# Side-chain recognition between a nanobody and a DUF3224 protein

The target was a bacterial DUF3224 domain-containing protein.

Target sequence: MNQATGKFQVKGTPVELDSVTKQIGAMRMSFDKTFEGVLNATSVVAMMGIMDQSTGSGAYVALEKIDGELASKKGSFCLAHSSSMNRGIPKQSITVVPGSGTNELVGLSGSMEIEIKDGQHFYSFTYSFE

Starting nanobody: QVQLQESGGGLVQAGGSLRLSCAASGFTFSIYSMGWYRQAPGKEREFVAAINPVDSTKYADSVKGRFTISRDNAKNTVYLQMNSLKPEDTAVYYCAARLGIFGWRYRYWGQGTQVTVSS

Structure prediction before any mutation:
């Protein structure tokens, strides 16, 4: 197992809701991310979530496509996000979508942890090739 | 470093209006939910209003229809427009940042600004 760590910057943009998303009461956002470090890449993210600002509880799901370099290997891959918070207690899963790797990243599998520390976003990506 | 700085508090007569501002720095403002809380002497801090990154809002019942929360992502600022103020609105008002989209633990508070409503 290999590990890539670093920081990323992110910008978020609201997305207009379709009728089903409105009925669910969910929010939709897209994000653009720039990764630094062993993962030197950019990504786009499509996110849907339900969040209660008054209680600090909620959940979101997302799909992310990363394009660039991982340890000098060029290509793209996708991540699937599932994250929740229950009265401040988080659960988060971020994993490589099976079969999503391209070019030098074919066969990529792994998982990512995200940590926010003093307003900065850090990643730790644990990965391997099959 | 995360910083939240409230301004716009003061003394106002009942029925009057005030606009609070909270300038934020040190985090990606556009992806945080922002809120206002207040604390009167001898009472617990209570929720007033919140606004998420897609401008969806929530209000405490006691202020609904009188207070309006808004945000300006270009200026990293959240506002609370307080109309039809009552003596029971007297409190220290705190700006808060909650629920980062890529992490859930971050709750940051400002120093507070005093609002005093006289009868």
């Amino acid at each position: 197992m290999n590990q890539a760590t670093g920081k990323f910057q992110v910008k978020g943009t609201p997305v207009e809701l379709d009728s089903v998303t409105k009925q669910i009461g969910a929010m939709r956002m897209s994000f653009d991310k720039t990764f630094e470090g062993v993962l030197n890449a950019t990504s786009v993210v499509a996110m849907m979530g339900i969040m209660d600002q008054s209680t600090g509880s909620g959940a979101y799901v997302a799909l992310e496509k990363i394009d660039g370099e991982l340890a000098s290997k060029k290509g793209s891959f996708c991540l699937a996000h599932s994250s929740s918070m229950n009265r401040g207690i988080p659960k988060q899963s971020i994993t490589v979508v099976p079969g999503s790797g391209t070019n030098e990243l074919v066969g990529l599998s792994g998982s990512m942890e995200i940590e926010i520390k003093d307003g900065q976003h850090f990643y730790s990506f644990t990965y391997s090739f099959e | 470093q995360v910083q939240l700085q409230e301004s716009g508090g003061g003394l106002v007569q009942a029925g009057g209006s005030l606009r609070l501002s909270c300038a934020a720095s040190g985090f990606t403002f556009s992806i945080y939910s922002m809120g206002w809380y207040r604390q009167a002497p001898g009472k617990e801090r209570e929720f007033v209003a919140a606004i998420n990154p897609v401008d969806s809002t929530k209000y405490a019942d006691s202020v609904k229809g009188r207070f309006t929360i808004s945000r300006d992502n270009a200026k990293n600022t959240v506002y609370l427009q307080m109309n039809s103020l009552k003596p029971e609105d007297t409190a220290v008002y705190y700006c808060a940042a909650r629920l980062g989209i890529f992490g859930w633990r971050y709750r940051y508070w400002g120093q507070g600004t005093q609002v005093t409503v006289s009868s």

The site lay mostly on β-strands. There the target presented Met27, Met29, Phe31, Met47, Met51 and Tyr60, along with the charged Lys33 and Asp52, while loops supplied Gln53, Ser54 and Asp118. Numbering runs sequentially along each chain and follows no antibody scheme.

All structures and binding effects described here were computed, not measured. Each mutant was made from and compared with the working design, the best sequence up to that point.

## 1. F27W and F102L

In the binder, Phe27 of CDR1 grazed target Gly119, while Phe102 of CDR3 lay against target Phe8, Val10, Phe31, Lys33 and Ile114. The mutant ranked worse and was set aside. Trp27 found no lasting partner, and Leu102 kept only target Phe31. Lost packing may have mattered, but the two changes were not separated.

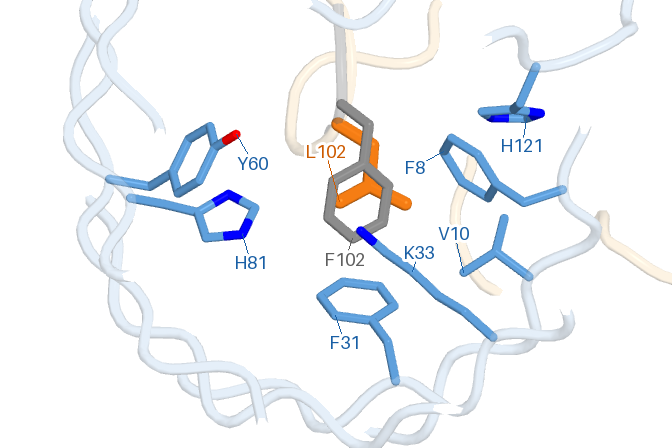
F102L near target Phe8, Val10 and Phe31, with the old side chain gray, the new one orange and target residues blue. These views use one predicted model apiece and draw its polar contacts as dashes; a bond that most other predictions lack is treated as absent in the text.

## 2. F102I

Binder Phe102, with the same contacts, was now replaced alone. Computed binding hardly moved, and phenylalanine stayed. Ile102 touched target Phe8 and Phe31, and its backbone hydrogen-bonded to Tyr60, suggesting that an aromatic ring was dispensable here.

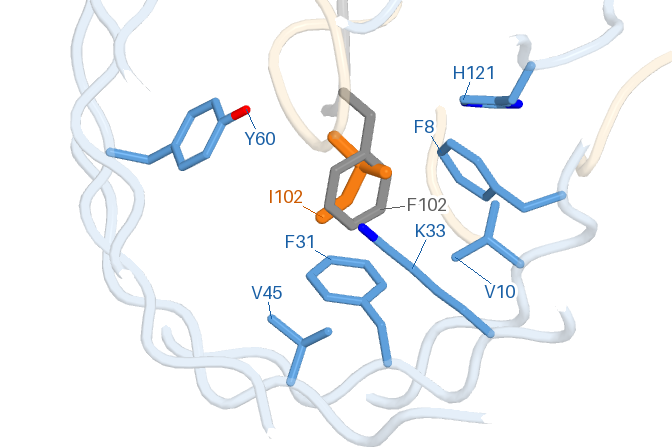
F102I among target Phe8, Phe31 and Tyr60.

## 3. I31P and Y108Q

Ile31 in CDR1 rested on target Phe31, and Tyr108 in CDR3 brushed target Asp118 and Gly119. The calculation strongly disfavored the pair, which was dropped. The mutant could not be placed reliably on the target. Proline may have distorted CDR1, although either change could have been responsible.

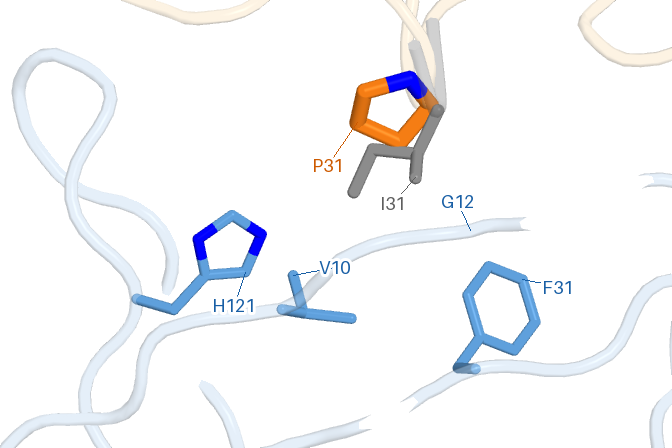
I31P, overlaid on the working design's pose, near target Val10, Gly12 and Phe31.

## 4. V54F

Val54 in CDR2 nestled against target Pro14, Met27 and Met29. The mutant was a far poorer predicted binder, so valine remained. No dependable binding arrangement emerged. Possibly a phenyl ring was too bulky for a surface that accommodated valine.

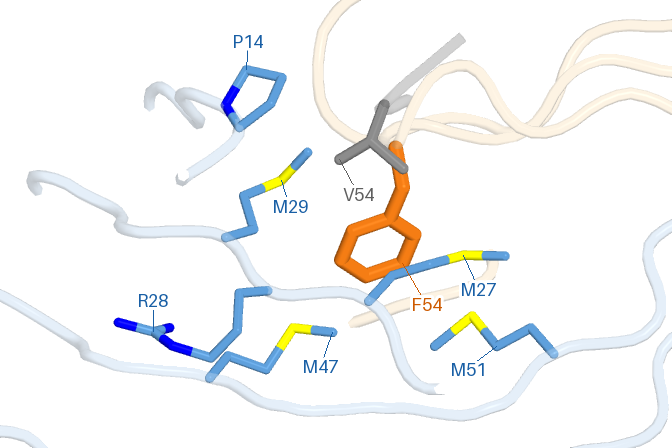
V54F beside target Pro14, Met27 and Met29.

## 5. G100V

Gly100 in CDR3 had no persistent contact with the target. Computed binding went up, and G100V entered the working design. Val100 lay against target Met27 and Met51, probably covering nonpolar surface that glycine, having no side chain, left exposed.

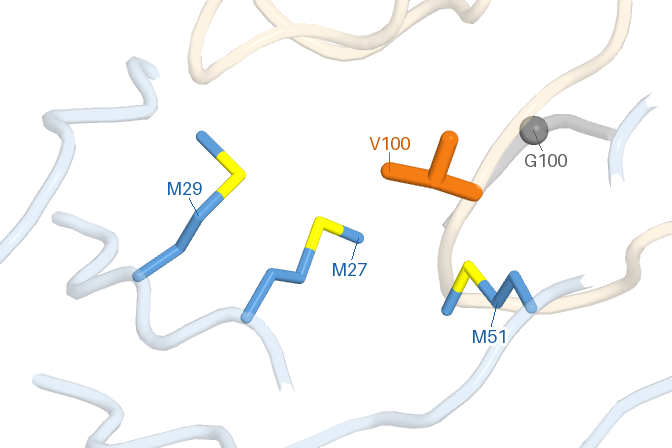
G100V beside target Met27, Met29 and Met51.

## 6. G103D

Gly103 in CDR3 only skimmed target Tyr60 and Gln92. This mutant ranked better and became the working design. Asp103 made just glancing contact with target Met85 and Ile116, too little to explain the result. The benefit may have been indirect, since binder Ser30 and Tyr37 gained hydrogen bonds to the target backbone at Gly12 and Ser54, respectively.

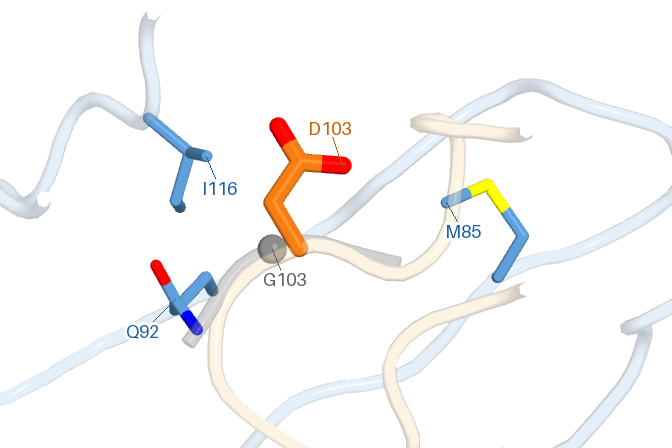
G103D near target Met85, Gln92 and Ile116.

## 7. R98S

Arg98 in CDR3 hydrogen-bonded to the backbone of target Thr55 and leaned on Gly56. Serine proved inferior by the score and was not kept. Ser98 bonded to target Gln53 instead, while binder Tyr37 and Asn52 lost contacts with that loop. Arginine's reach may have helped to seat the loop against the nanobody.

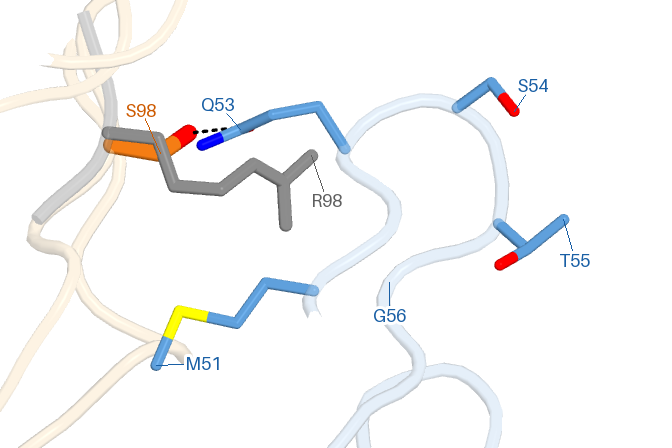
R98S near target Gln53, Thr55 and Gly56.

## 8. S30R and I31T

Within CDR1, Ser30 bonded to the backbone of target Gly12, and Ile31 touched target Phe31. The mutant ranked far worse, and neither change was retained. Arg30 lay against target Pro14 without the hydrogen bond, while Thr31 still met Phe31. Both the missing bond and a more polar neighbor for that ring were plausible costs.

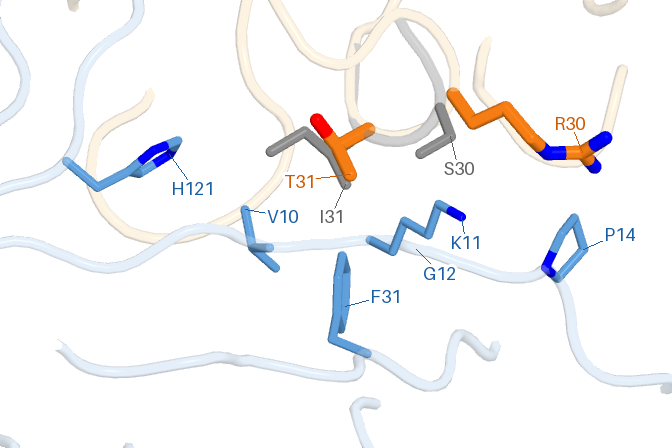
S30R and I31T near target Gly12, Pro14 and Phe31.

## 9. K58N

Lys58 in CDR2 formed a salt bridge with target Asp52 and a hydrogen bond with Ser54. Computed binding went down, so lysine stayed. The short, neutral Asn58 scarcely reached either partner, which probably accounted for the decline.

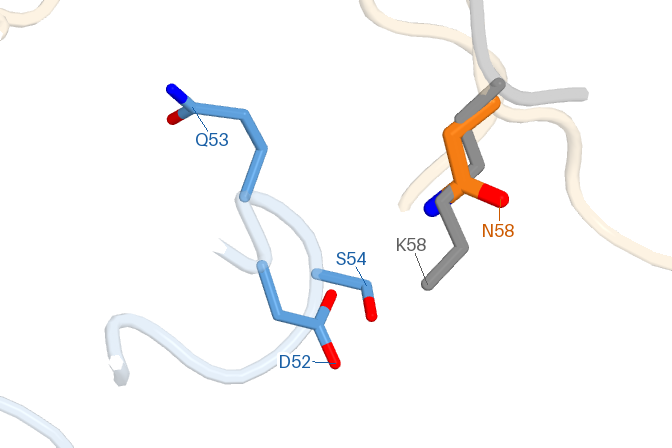
K58N beside target Asp52 and Ser54.

## 10. K58R

Arginine next replaced the same binder lysine, the partner of target Asp52 and Ser54. It too was disfavored by the calculation and discarded. Arg58 preserved the salt bridge but lost the Ser54 contacts, and other hydrogen bonds to that target loop disappeared. Positive charge alone was apparently insufficient without lysine's geometry.

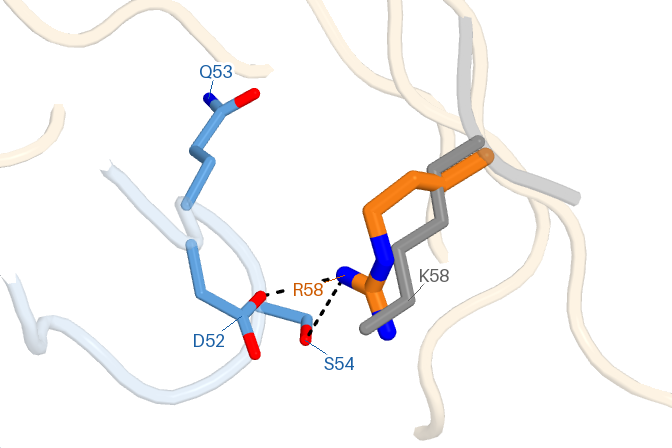
K58R beside target Asp52, Gln53 and Ser54.

## 11. L99P and F102D

In CDR3, Leu99 touched target Ile116, while Phe102 now lay against target Phe8, Val10, Lys33, Ile114 and His121. The mutant was a better predicted binder, and both changes were carried forward.

Pro99 kept the Ile116 contact. Asp102 still touched target Phe8, Ile114 and His121, and added a salt bridge to Lys33 and a hydrogen bond to His121. The carboxylate may have satisfied polar groups that phenylalanine merely covered, and proline may have stiffened the loop, but neither change was tested alone.

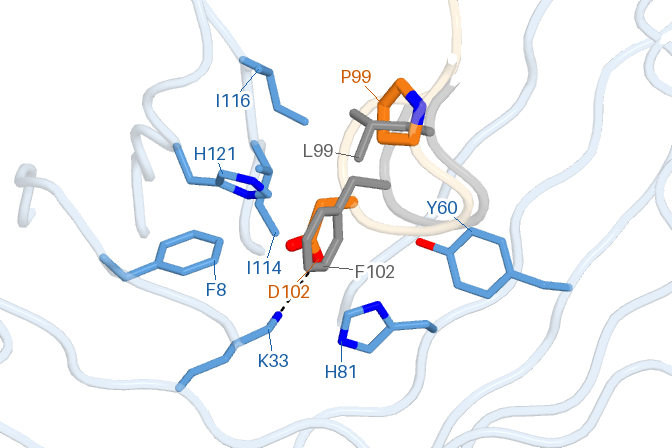
L99P and F102D among target Lys33, Ile116 and His121.

## 12. Y108E

By this stage, binder Tyr108 hydrogen-bonded to the backbone of target Asp118 and Gly119. The ranking was essentially unchanged, and tyrosine was retained. Glu108 sat near the like charge of Asp118. New contacts elsewhere, including a bond from binder Arg105 to the backbone of target Ile114, may have offset the expected repulsion.

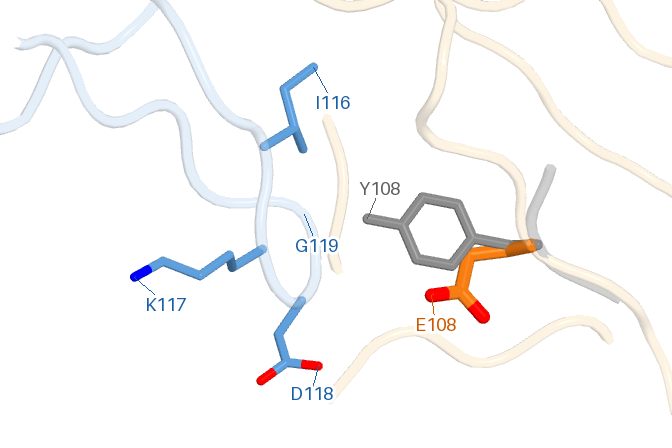
Y108E near target Asp118 and Gly119.

## 13. S33Q

Ser33 in CDR1 touched target Gln53 and hydrogen-bonded to it. The calculation showed no clear preference, so serine stayed. Gln33 bonded to the backbone of the same target residue, apparently an even exchange.

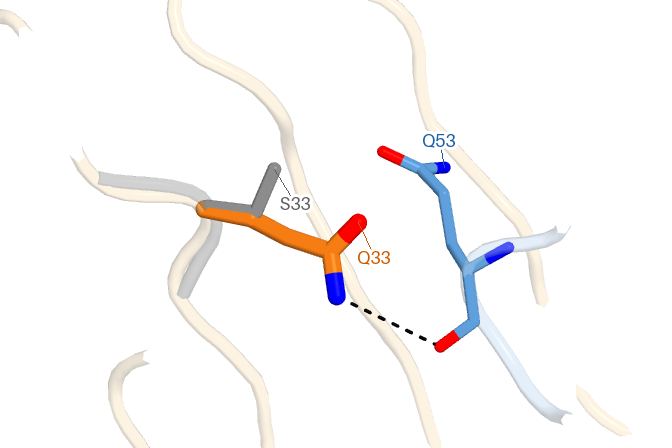
S33Q beside target Gln53.

## 14. S33I

Binder Ser33, still paired with target Gln53, was then changed to isoleucine. This mutant ranked about level and was not adopted. Ile33 touched Gln53 without a hydrogen bond, while the backbone of binder Asn52 gained one to it. The polar contacts around this loop seemed able to rearrange.

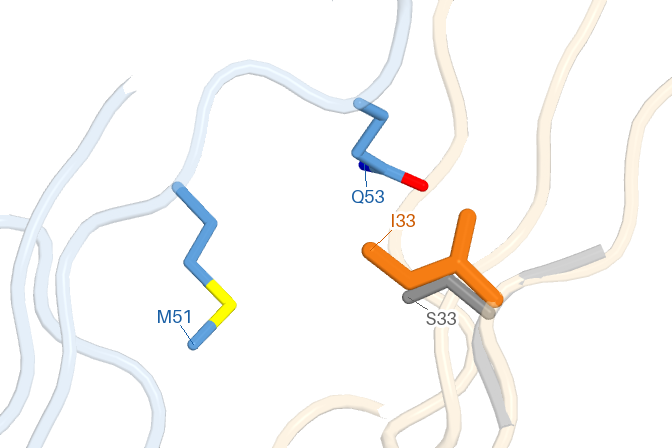
S33I near target Met51 and Gln53.

## 15. D103L

Binder Asp103 now rested against target Glu115 and Ile116 and bonded to the latter's backbone. Leucine gave a poorer predicted binder and was rejected. Leu103 touched target Ile114 through Ile116 but lacked the bond, and binder Asp102 lost its hold on target His121. Added nonpolar contact seemingly could not replace these interactions.

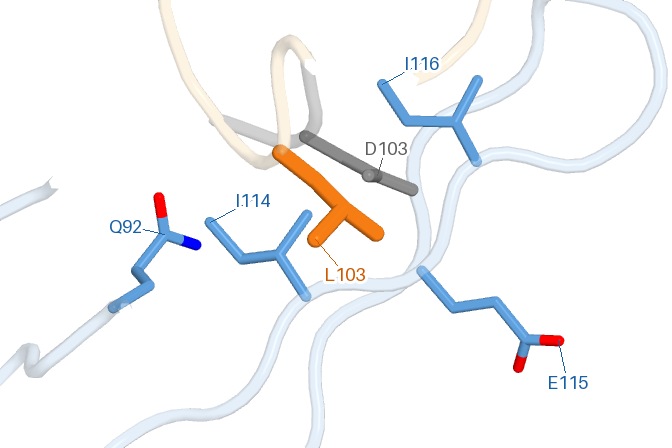
D103L alongside target Ile114, Glu115 and Ile116.

## 16. N52V and W104K

Asn52 in CDR2 touched target Met27. Trp104 in CDR3 spread across target Met51, Gly58, Ala59, Tyr60, Ser84 and Met85 and hydrogen-bonded to Ser83. Computed binding fell, leaving the working design as it was. Val52 engaged target Gln53, while Lys104 retained only Tyr60 and Met85. Loss of the broad indole ring was the likelier cause, though the pairing left this unproven.

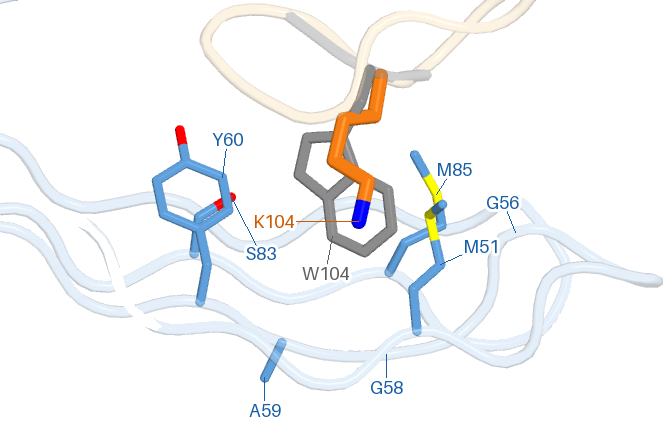
W104K among target Met51, Tyr60, Ser83 and Met85.

## 17. A50Q

Ala50 in CDR2 sat against target Gln53. The mutant was neither superior nor inferior by the score, and alanine remained. Gln50 bonded to the backbone of target Ser54, but binder Ser33 and Tyr37 lost their bonds to Gln53, perhaps cancelling the gain.

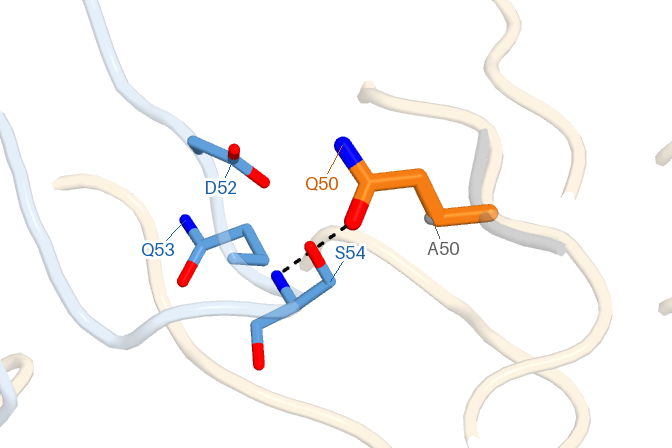
A50Q near target Gln53 and Ser54.

## 18. V100Y

Binder Val100 lay among target Met27, Met47 and Met51. Tyrosine ranked worse, and valine was kept. Tyr100 reached Met27 and Met51 but not Met47, and binder Asn52 and Val54 lost methionine contacts of their own. The larger ring may have displaced its neighbors.

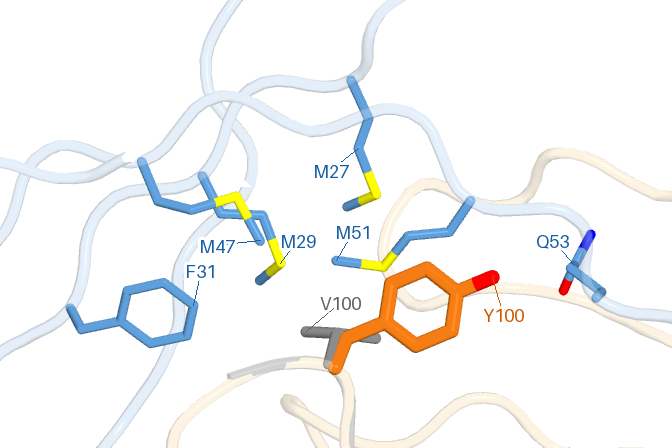
V100Y among target Met27, Met47 and Met51.

## What the predictions favored

The best design overall was mutant 11, which carried L99P, G100V, F102D and G103D, all in CDR3. It ranked far better than the start, and its interface was modelled with confidence.

Final nanobody: QVQLQESGGGLVQAGGSLRLSCAASGFTFSIYSMGWYRQAPGKEREFVAAINPVDSTKYADSVKGRFTISRDNAKNTVYLQMNSLKPEDTAVYYCAARPVIDDWRYRYWGQGTQVTVSS

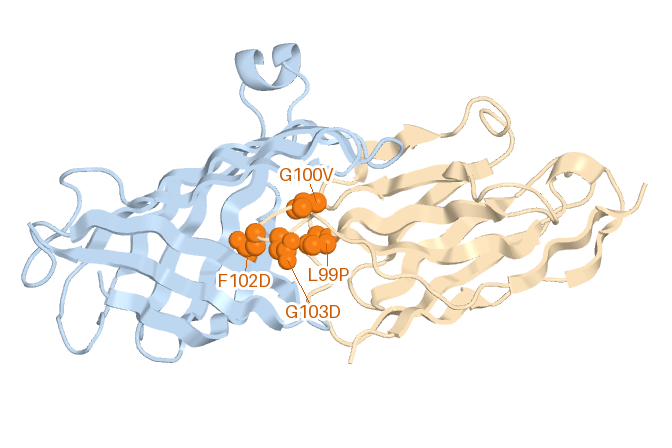
The final complex, with the target pale blue, the binder pale orange and side chains that differ from the start as orange spheres.

The predictions favored compact nonpolar side chains against the target's methionines. Valine suited binder positions 54 and 100, where the aromatic replacements were disfavored. Binder Ile31 and Ile101 covered target Phe31, and Trp104 spanned the surface around target Tyr60. Mutants that altered position 31 or 104 ranked worse, though always with a second change present.

Among the binder's polar residues, the calculation preferred lysine at 58, reaching both target Asp52 and Ser54, and arginine at 98 over serine. It also favored aspartate at 103 and, together with Pro99, aspartate at 102 facing target Lys33 and His121. Positions 33, 50 and 108 tolerated the single changes tried. By these predictions, a binder should avoid crowding the methionine surface, disturbing positions 30 and 31, or giving up the polar contacts at 58 and 103.